Side-chain swaps in a minibinder against a Thermogutta tetratricopeptide repeat protein

The target is a tetratricopeptide repeat protein from Thermogutta sp.

Target sequence: MTIHDRNTIRITRRLREAAGYMEFGMLSHALQALPTEGLGVWEGPTFFLRGQILTALGNLSEAAASFRHAAEVSSFPHDRIAWLALSHCVRRAGDVDAAVHYLGRARGAFSRHLFLTNEERTALPFQTEERREKEGKA

Starting minibinder: MLLEEIEKLMERVSDSEDSEEVLVLFQLMLILLKQRNDDGGNDFDDIFYPLYFNYLKSMLAEFYEEIVEERRRRERR

Co-folded model of the target and the binder:
């Protein structure tokens, strides 16, 4: 998927417009700027942005529906981010039990521990548990 | 550096009721940063990456304000 095809260019321009309107507080314009047809791989991002706009409008019910759709059609890690947004949205609406549930989906396989890849571990200031050898000079 | 800042925030929020939400937030930020490095900044990432990462940054800013206000309340006790 590239942005070189005409439909992709149209969609990405609309998304940038909607994001711009949202940044300036023009929320009705932002909502109207969103693309509605031929979304393809852009369906997740579009509904994610729609959720943000609706949240700013105070329409938490429709925002939640938008974030849920984004989570269901998106690939990792964007689905996780949409689940987190949904969790935050329903918490603001007062549904704490649902918020905890959706937070669990956002956490996913990482569960309750921060597990980094080997690359991420070696980029951090502390060693992996298996190889603590700086003092030993192997 | 951003990674060290994330680690410091994780330590500061470990005792709060919202620690799970903040940990998930930081995990997702780290994942996006890693993917951007691995993918080399293709056109897809240059358009969509800001959309998701800016959302996470806005959540972090909101949570940071809550942490600062909580500290002020504790100091006023």
């Amino acid at each position: 998927m590239t942005i070189h095809d005409r439909n992709t260019i149209r969609i990405t321009r609309r998304l940038r417009e909607a994001a711009g309107y949202m940044e300036f507080g023009m929320l009705s314009h932002a909502l109207q700027a969103l693309p509605t047809e031929g979304l393809g791989v852009w369906e997740g991002p579009t509904f994610f942005l729609r959720g943000q706009i609706l949240t700013a409008l105070g329409n938490l019910s429709e925002a939640a529906a938008s974030f849920r759709h984004a989570a269901e059609v998106s690939s990792f890690p964007h689905d996780r981010i949409a689940w987190l947004a949904l969790s935050h949205c329903v918490r603001r609406a007062g549904d704490v039990d649902a918020a905890v549930h959706y937070l669990g989906r956002a956490r996913g396989a990482f569960s309750r521990h921060l597990f980094l890849t080997n690359e991420e571990r070696t980029a951090l200031p502390f060693q992996t548990e298996e190889r603590r050898e700086k003092e030993g000079k192997a | 550096m951003l990674l060290e800042e994330i680690e410091k925030l994780m330590e500061r929020v470990s005792d709060s009721e919202d620690s799970e939400e903040v940990l998930v937030l930081f995990q997702l930020m780290l994942i996006l940063l890693k993917q951007r490095n691995d993918d080399g900044g293709n056109d897809f990432d240059d358009i969509f990456y800001p959309l998701y990462f800016n959302y996470l940054k806005s959540m972090l800013a909101e949570f940071y304000e809550e942490i600062v206000e909580e500290r002020r309340r504790r100091e006023r006790r």

All structures and outcomes here are computed predictions, with no measured affinity behind them.

1. The Glu20Asp/Tyr52His variant is predicted to lose a great deal of strength against the baseline, the starting design. In helix 2, the shorter Asp20 keeps a salt bridge to target Arg107 but loses Arg112 and Leu103. In helix 3, His52 hydrogen-bonds to target His78 but gives up Pro45. The pose shifts, and either swap could be responsible.

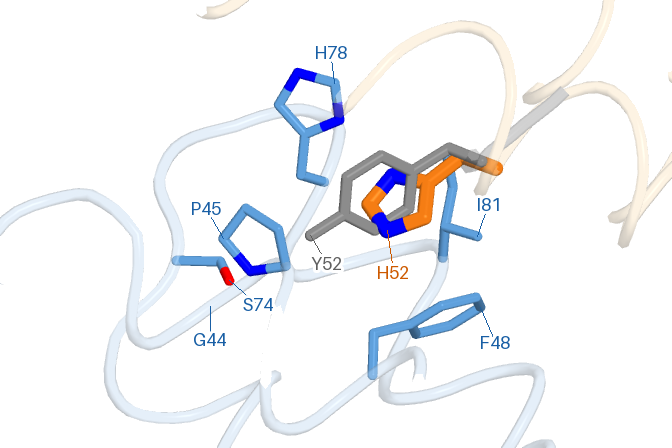
Tyr52His near target Pro45, Phe48, His78 and Ile81, with the old side chain gray, the new one orange and target residues blue. These views use one predicted model apiece and draw its polar contacts as dashes; the text counts only contacts that most of the models share.

2. In the Glu20Arg/Met59Leu/Glu62Lys variant, the modelled bond with the target is about as strong as in the baseline. Arg20 forfeits both salt bridges, Leu59 takes over methionine's packing on target Leu84 and His88, and Lys62 loses only a glancing contact. The bridges from position 20 therefore seem dispensable here.

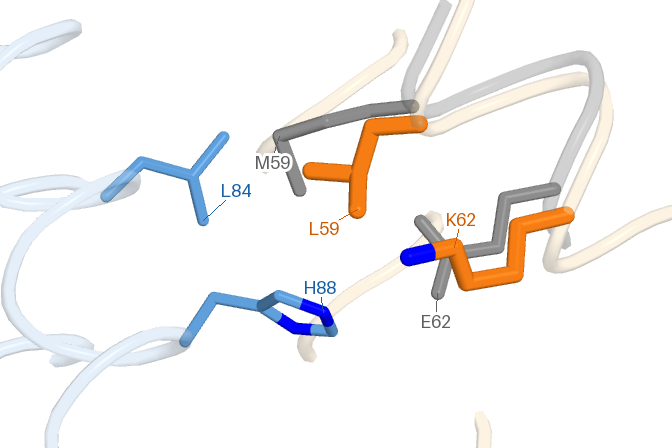
Met59Leu and Glu62Lys beside target Leu84 and His88.

3. Asp43Lys/Tyr52Glu comes out worse than the baseline in predicted binding. Lys43, in the loop before helix 3, leaves target Ile3. Glu52 hydrogen-bonds to target His78 but loses Pro45, as histidine did. Placing a charge against target Phe48 and Ile81 may be costly, though the loop swap could also contribute.

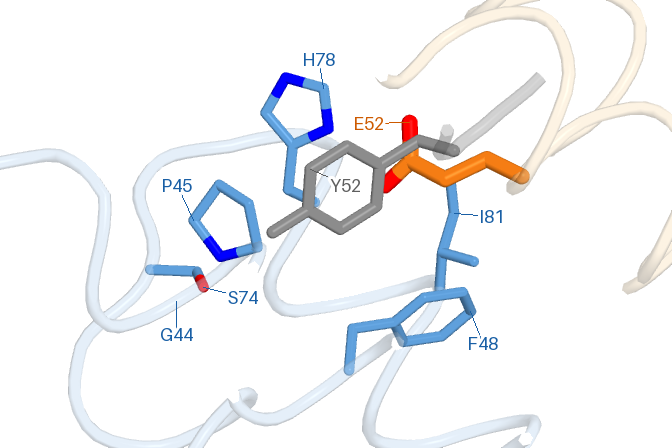
Tyr52Glu among target Pro45, Phe48, His78 and Ile81.

4. The predicted interaction of Glu21Ser/Leu28Met/Ile47Val keeps roughly the baseline's strength. Ser21 drops a hydrogen bond to target His88, and Met28 holds Arg80 and Ile81 but releases Leu84. In the loop, Val47 adds target Leu15 and Arg16 to Thr12 and Trp42. Gains and losses may cancel.

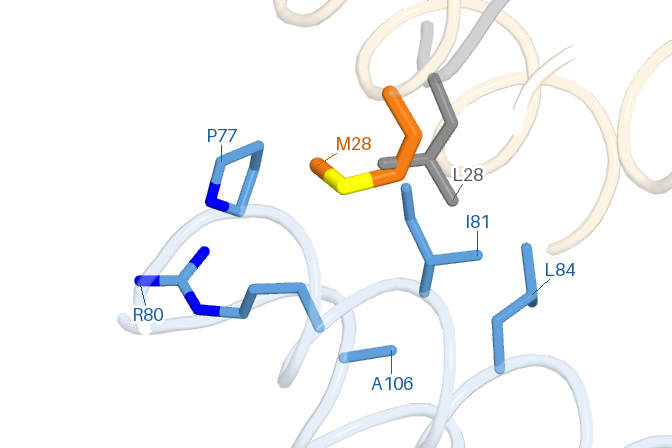
Leu28Met near target Arg80, Ile81 and Leu84.

5. In Glu17Leu/Asp43Pro/Met59Leu, the computed bond is stronger than in the baseline, and this variant replaces it. Leu17 packs on target Arg91, whose long side chain offers nonpolar surface, where glutamate had no stable contact. Pro43 leaves target Ile3, and Leu59 preserves the existing packing. As the pose shifts, binder Asp18 pairs with Arg91, and binder Leu2 and Phe26 reach target Phe126. Leu17 is a plausible contributor, but it is not tested alone.

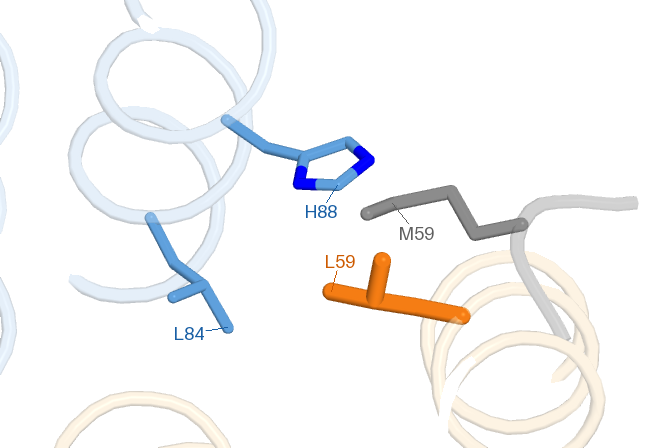
Met59Leu against target Leu84 and His88.

6. Phe48Trp/Tyr55Leu/Glu62Asp, all in helix 3, scores below the new baseline in predicted binding. The bulkier Trp48 gains a hydrogen bond to target His78 but leaves Trp42. Leu55 abandons target Phe48 and Gln52, and Asp62 adds a salt bridge to Arg91. The new polar contacts apparently cannot offset the lost packing, which includes binder Leu17 on Arg91.

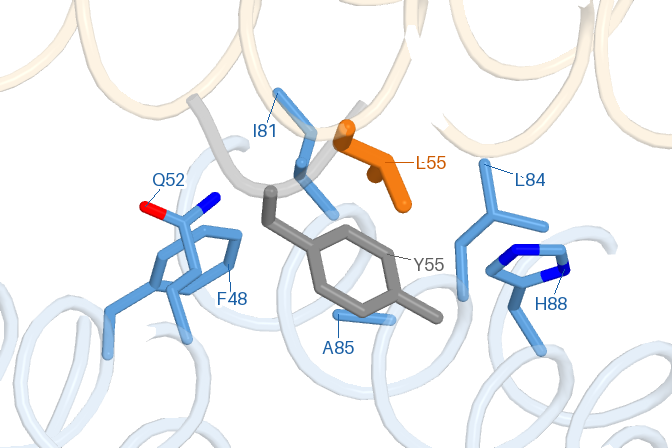
Tyr55Leu near target Phe48, Gln52, Leu84 and Ala85, with the old binder laid onto the new pose.

7. The interaction of Glu7Gln/Leu56Met is expected to keep about the strength of the baseline. Gln7, in helix 1, only grazes target Arg121, while Met56 packs on target Ile81 just as leucine did. Both swaps are conservative, and the shifted pose sheds contacts with target Phe126 at no evident cost.

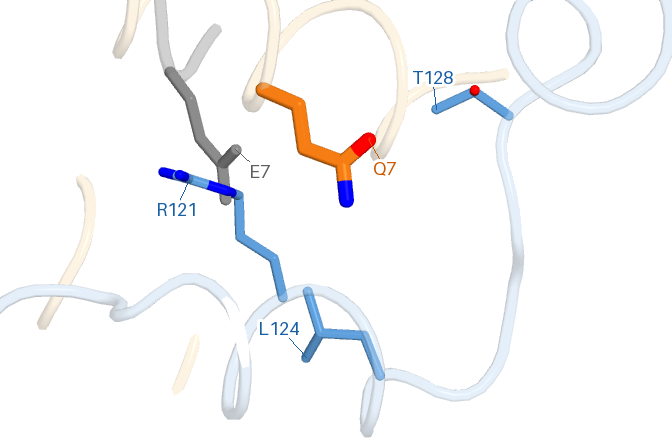
Glu7Gln near target Arg121, Leu124 and Thr128, with the old binder laid onto the new pose.

8. With Leu2Ser/Leu33Val/Tyr52Ala, the predicted bond is about as strong as the baseline's. Ser2 and Val33 let go of target Phe126 and Leu124, and Ala52 retains only Ile81. New packing by binder Phe44 and Ile47 may compensate. The ring at 52 is thus not essential, suggesting that any harm from histidine or glutamate comes from their polarity.

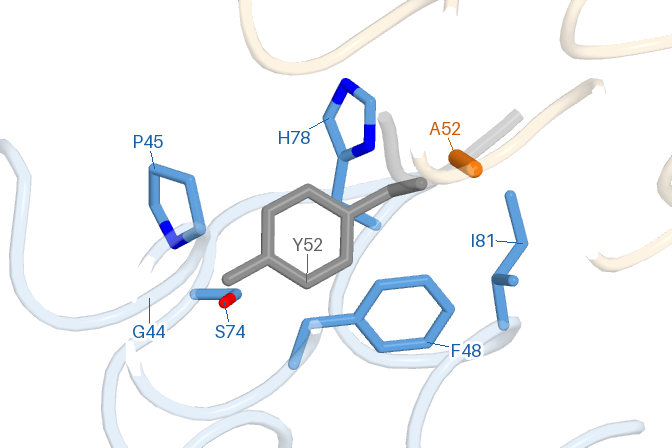
Tyr52Ala near target Pro45, Phe48, His78 and Ile81.

9. Leu3Val/Met29Asn/Phe44Thr is roughly equivalent to the baseline in modelled binding. Val3 loses target Leu116 and Arg121, Asn29 loses Pro125, and Thr44 still rests on Trp42. These contacts with the target's C-terminal stretch appear to matter little, although a new hydrogen bond from binder Gln35 to target His78 may mask a cost.

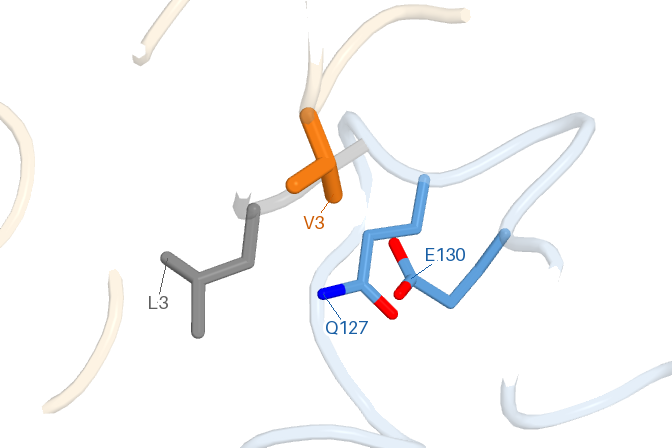
Leu3Val near target Gln127 and Glu130, with the old binder laid onto the new pose.

10. The predicted interaction of Asp18Val/Glu62Asp gains strength over the baseline, so both swaps are carried forward. Val18 gives up the salt bridge to target Arg91, and Asp62 loses the hydrogen bond to His88, so the local contacts do not explain the gain. It may arise at the binder's N-terminus, where Leu3 forms a backbone hydrogen bond with target Gln127 and Glu4 pairs with target Arg121.

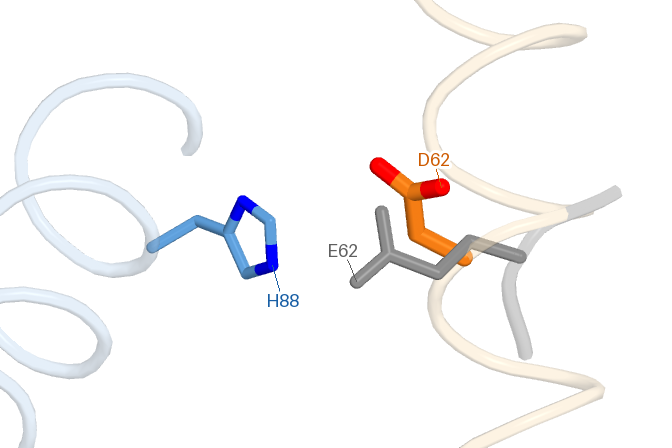
Glu62Asp beside target His88.

11. In Val24Ser/Tyr55Leu, the computed bond is weaker than in the updated baseline. Val24 packed on target Leu103, Ala106 and Arg107, whereas serine hydrogen-bonds to Arg107 and touches Leu84. Leu55 loses target Phe48, Gln52 and Ile81, keeping Ala85 and adding His88. Both helices give up packing and the pose shifts, so the cost may be shared.

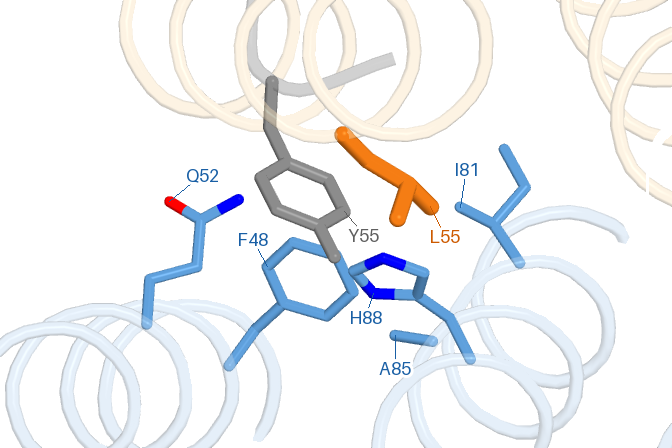
Tyr55Leu near target Phe48, Gln52, Ala85 and His88, with the old binder laid onto the new pose.

12. Tyr55Leu/Ser58Glu/Glu69Arg comes out about level with the baseline in predicted binding. Positions 58 and 69 make no lasting contact before or after. This time the pose holds, and Leu55 stays on target Phe48, Gln52 and Ala85, losing only Ile81. Leucine seems adequate when it occupies the tyrosine's site.

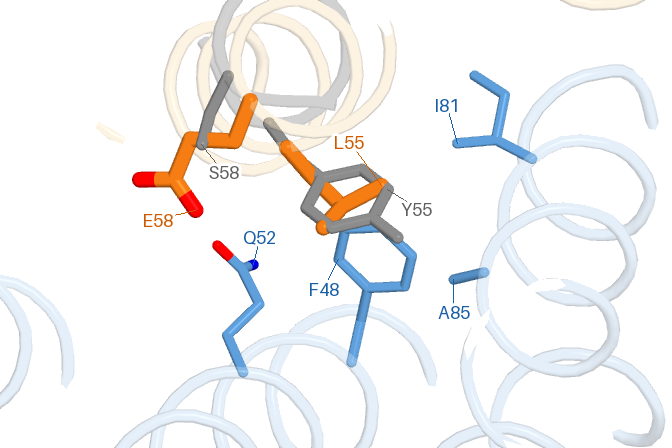
Tyr55Leu and Ser58Glu, shown with target Phe48, Gln52, Ile81 and Ala85.

13. The modelled interaction of Glu21Arg/Leu51Ser loses strength against the baseline. Glu21 formed a salt bridge with target Arg91, and arginine puts a like charge there instead. Ser51 surrenders leucine's packing on target Pro45 and Leu49. Repulsion and lost nonpolar contact are both plausible causes.

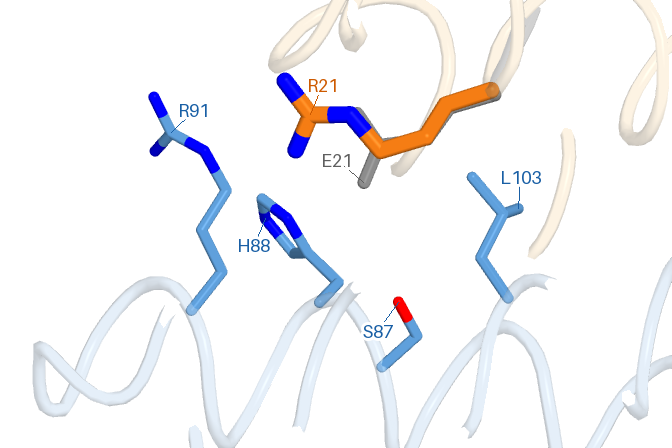
Glu21Arg near target His88, Arg91 and Leu103.

14. In Pro50Met/Tyr55Leu/Glu69Arg, the bond is predicted to be weaker than in the baseline. Met50 picks up target Ala19, and Arg69 stays clear of the target. The pose shifts, and Leu55 again moves from target Phe48 and Gln52 toward His88. Every Tyr55Leu variant that loses those two contacts fares worse, though companion swaps may drive the movement.

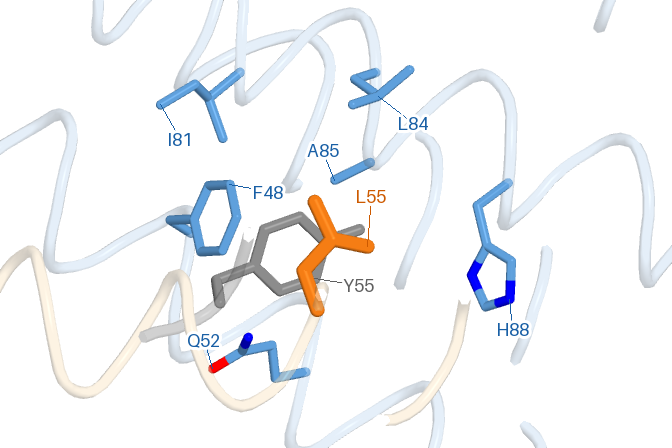
Tyr55Leu among target Phe48, Gln52, Ala85 and His88.

15. Glu21Ile/Phe48Trp/Glu69Arg falls below the baseline in computed binding. Ile21 keeps target Leu103 but cannot pair with Arg91. Trp48 has the same partners as phenylalanine, Arg69 has none, and the binder's N-terminus loses packing. The missing salt bridge may matter, since the tolerated Glu21Ser arose in a design without that bridge, but tryptophan's bulk is also a candidate.

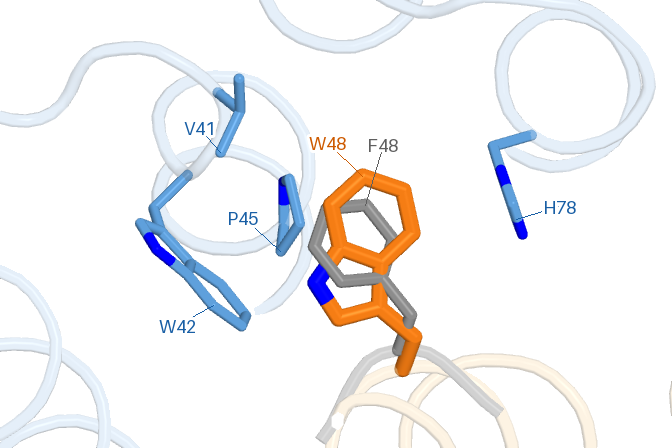
Phe48Trp against target Trp42, Pro45 and His78.

16. The interaction of Leu17Ile/Leu32Glu is predicted to keep about the baseline's strength. Ile17 adds target Ala99 and Leu103 to Arg91 and Val100, while Glu32 trades packing on target Ile81 for a hydrogen bond to His78. The broader packing may balance that trade, and the baseline stands.

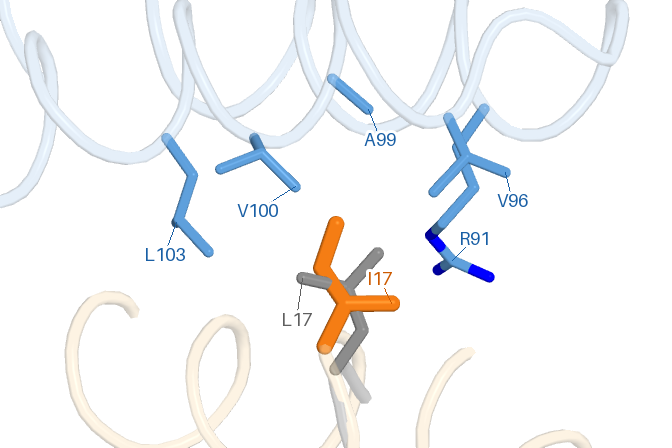
Leu17Ile among target Arg91, Ala99, Val100 and Leu103.

The best design is variant 10, which carries Glu17Leu/Asp18Val/Asp43Pro/Met59Leu/Glu62Asp. It is predicted to bind far better than the start, with a confidently modelled interface.

Final minibinder: MLLEEIEKLMERVSDSLVSEEVLVLFQLMLILLKQRNDDGGNPFDDIFYPLYFNYLKSLLADFYEEIVEERRRRERR

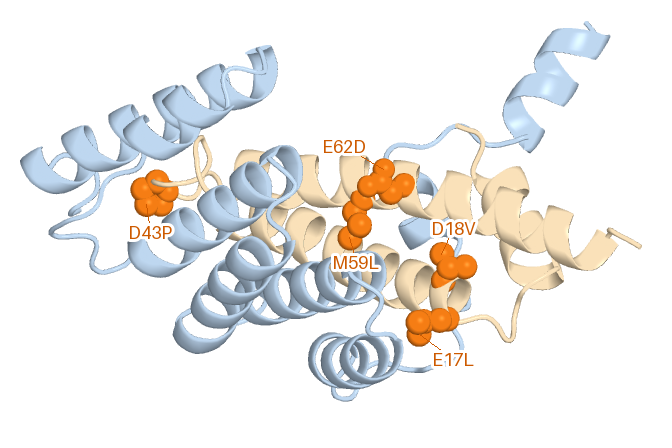
The final complex, with the target pale blue, the binder pale orange and side chains that differ from the start as orange spheres.

For this target, the predictions favor broad nonpolar packing from binder helices 2 and 3, edged with acidic residues. In helix 2, that means leucine or isoleucine at 17 against target Arg91 and Val100, valine at 24 against Leu103 and Ala106, and leucine or methionine at 28 against Ile81. In helix 3, it means phenylalanine at 48 and leucine at 51 around target Pro45, tyrosine at 55 reaching target Phe48 and Gln52, and leucine or methionine at 59 on Leu84 and His88. Binder position 52 accepts tyrosine or alanine. Binder Glu21 suits target Arg91, while the N-terminus may add contacts near target Arg121 and Gln127.

The predictions argue against histidine or glutamate at 52, serine at 24 or 51, tryptophan at 48, and arginine or isoleucine at 21. Leucine at 55 is unreliable. Because every swap came with others, these preferences remain inferences.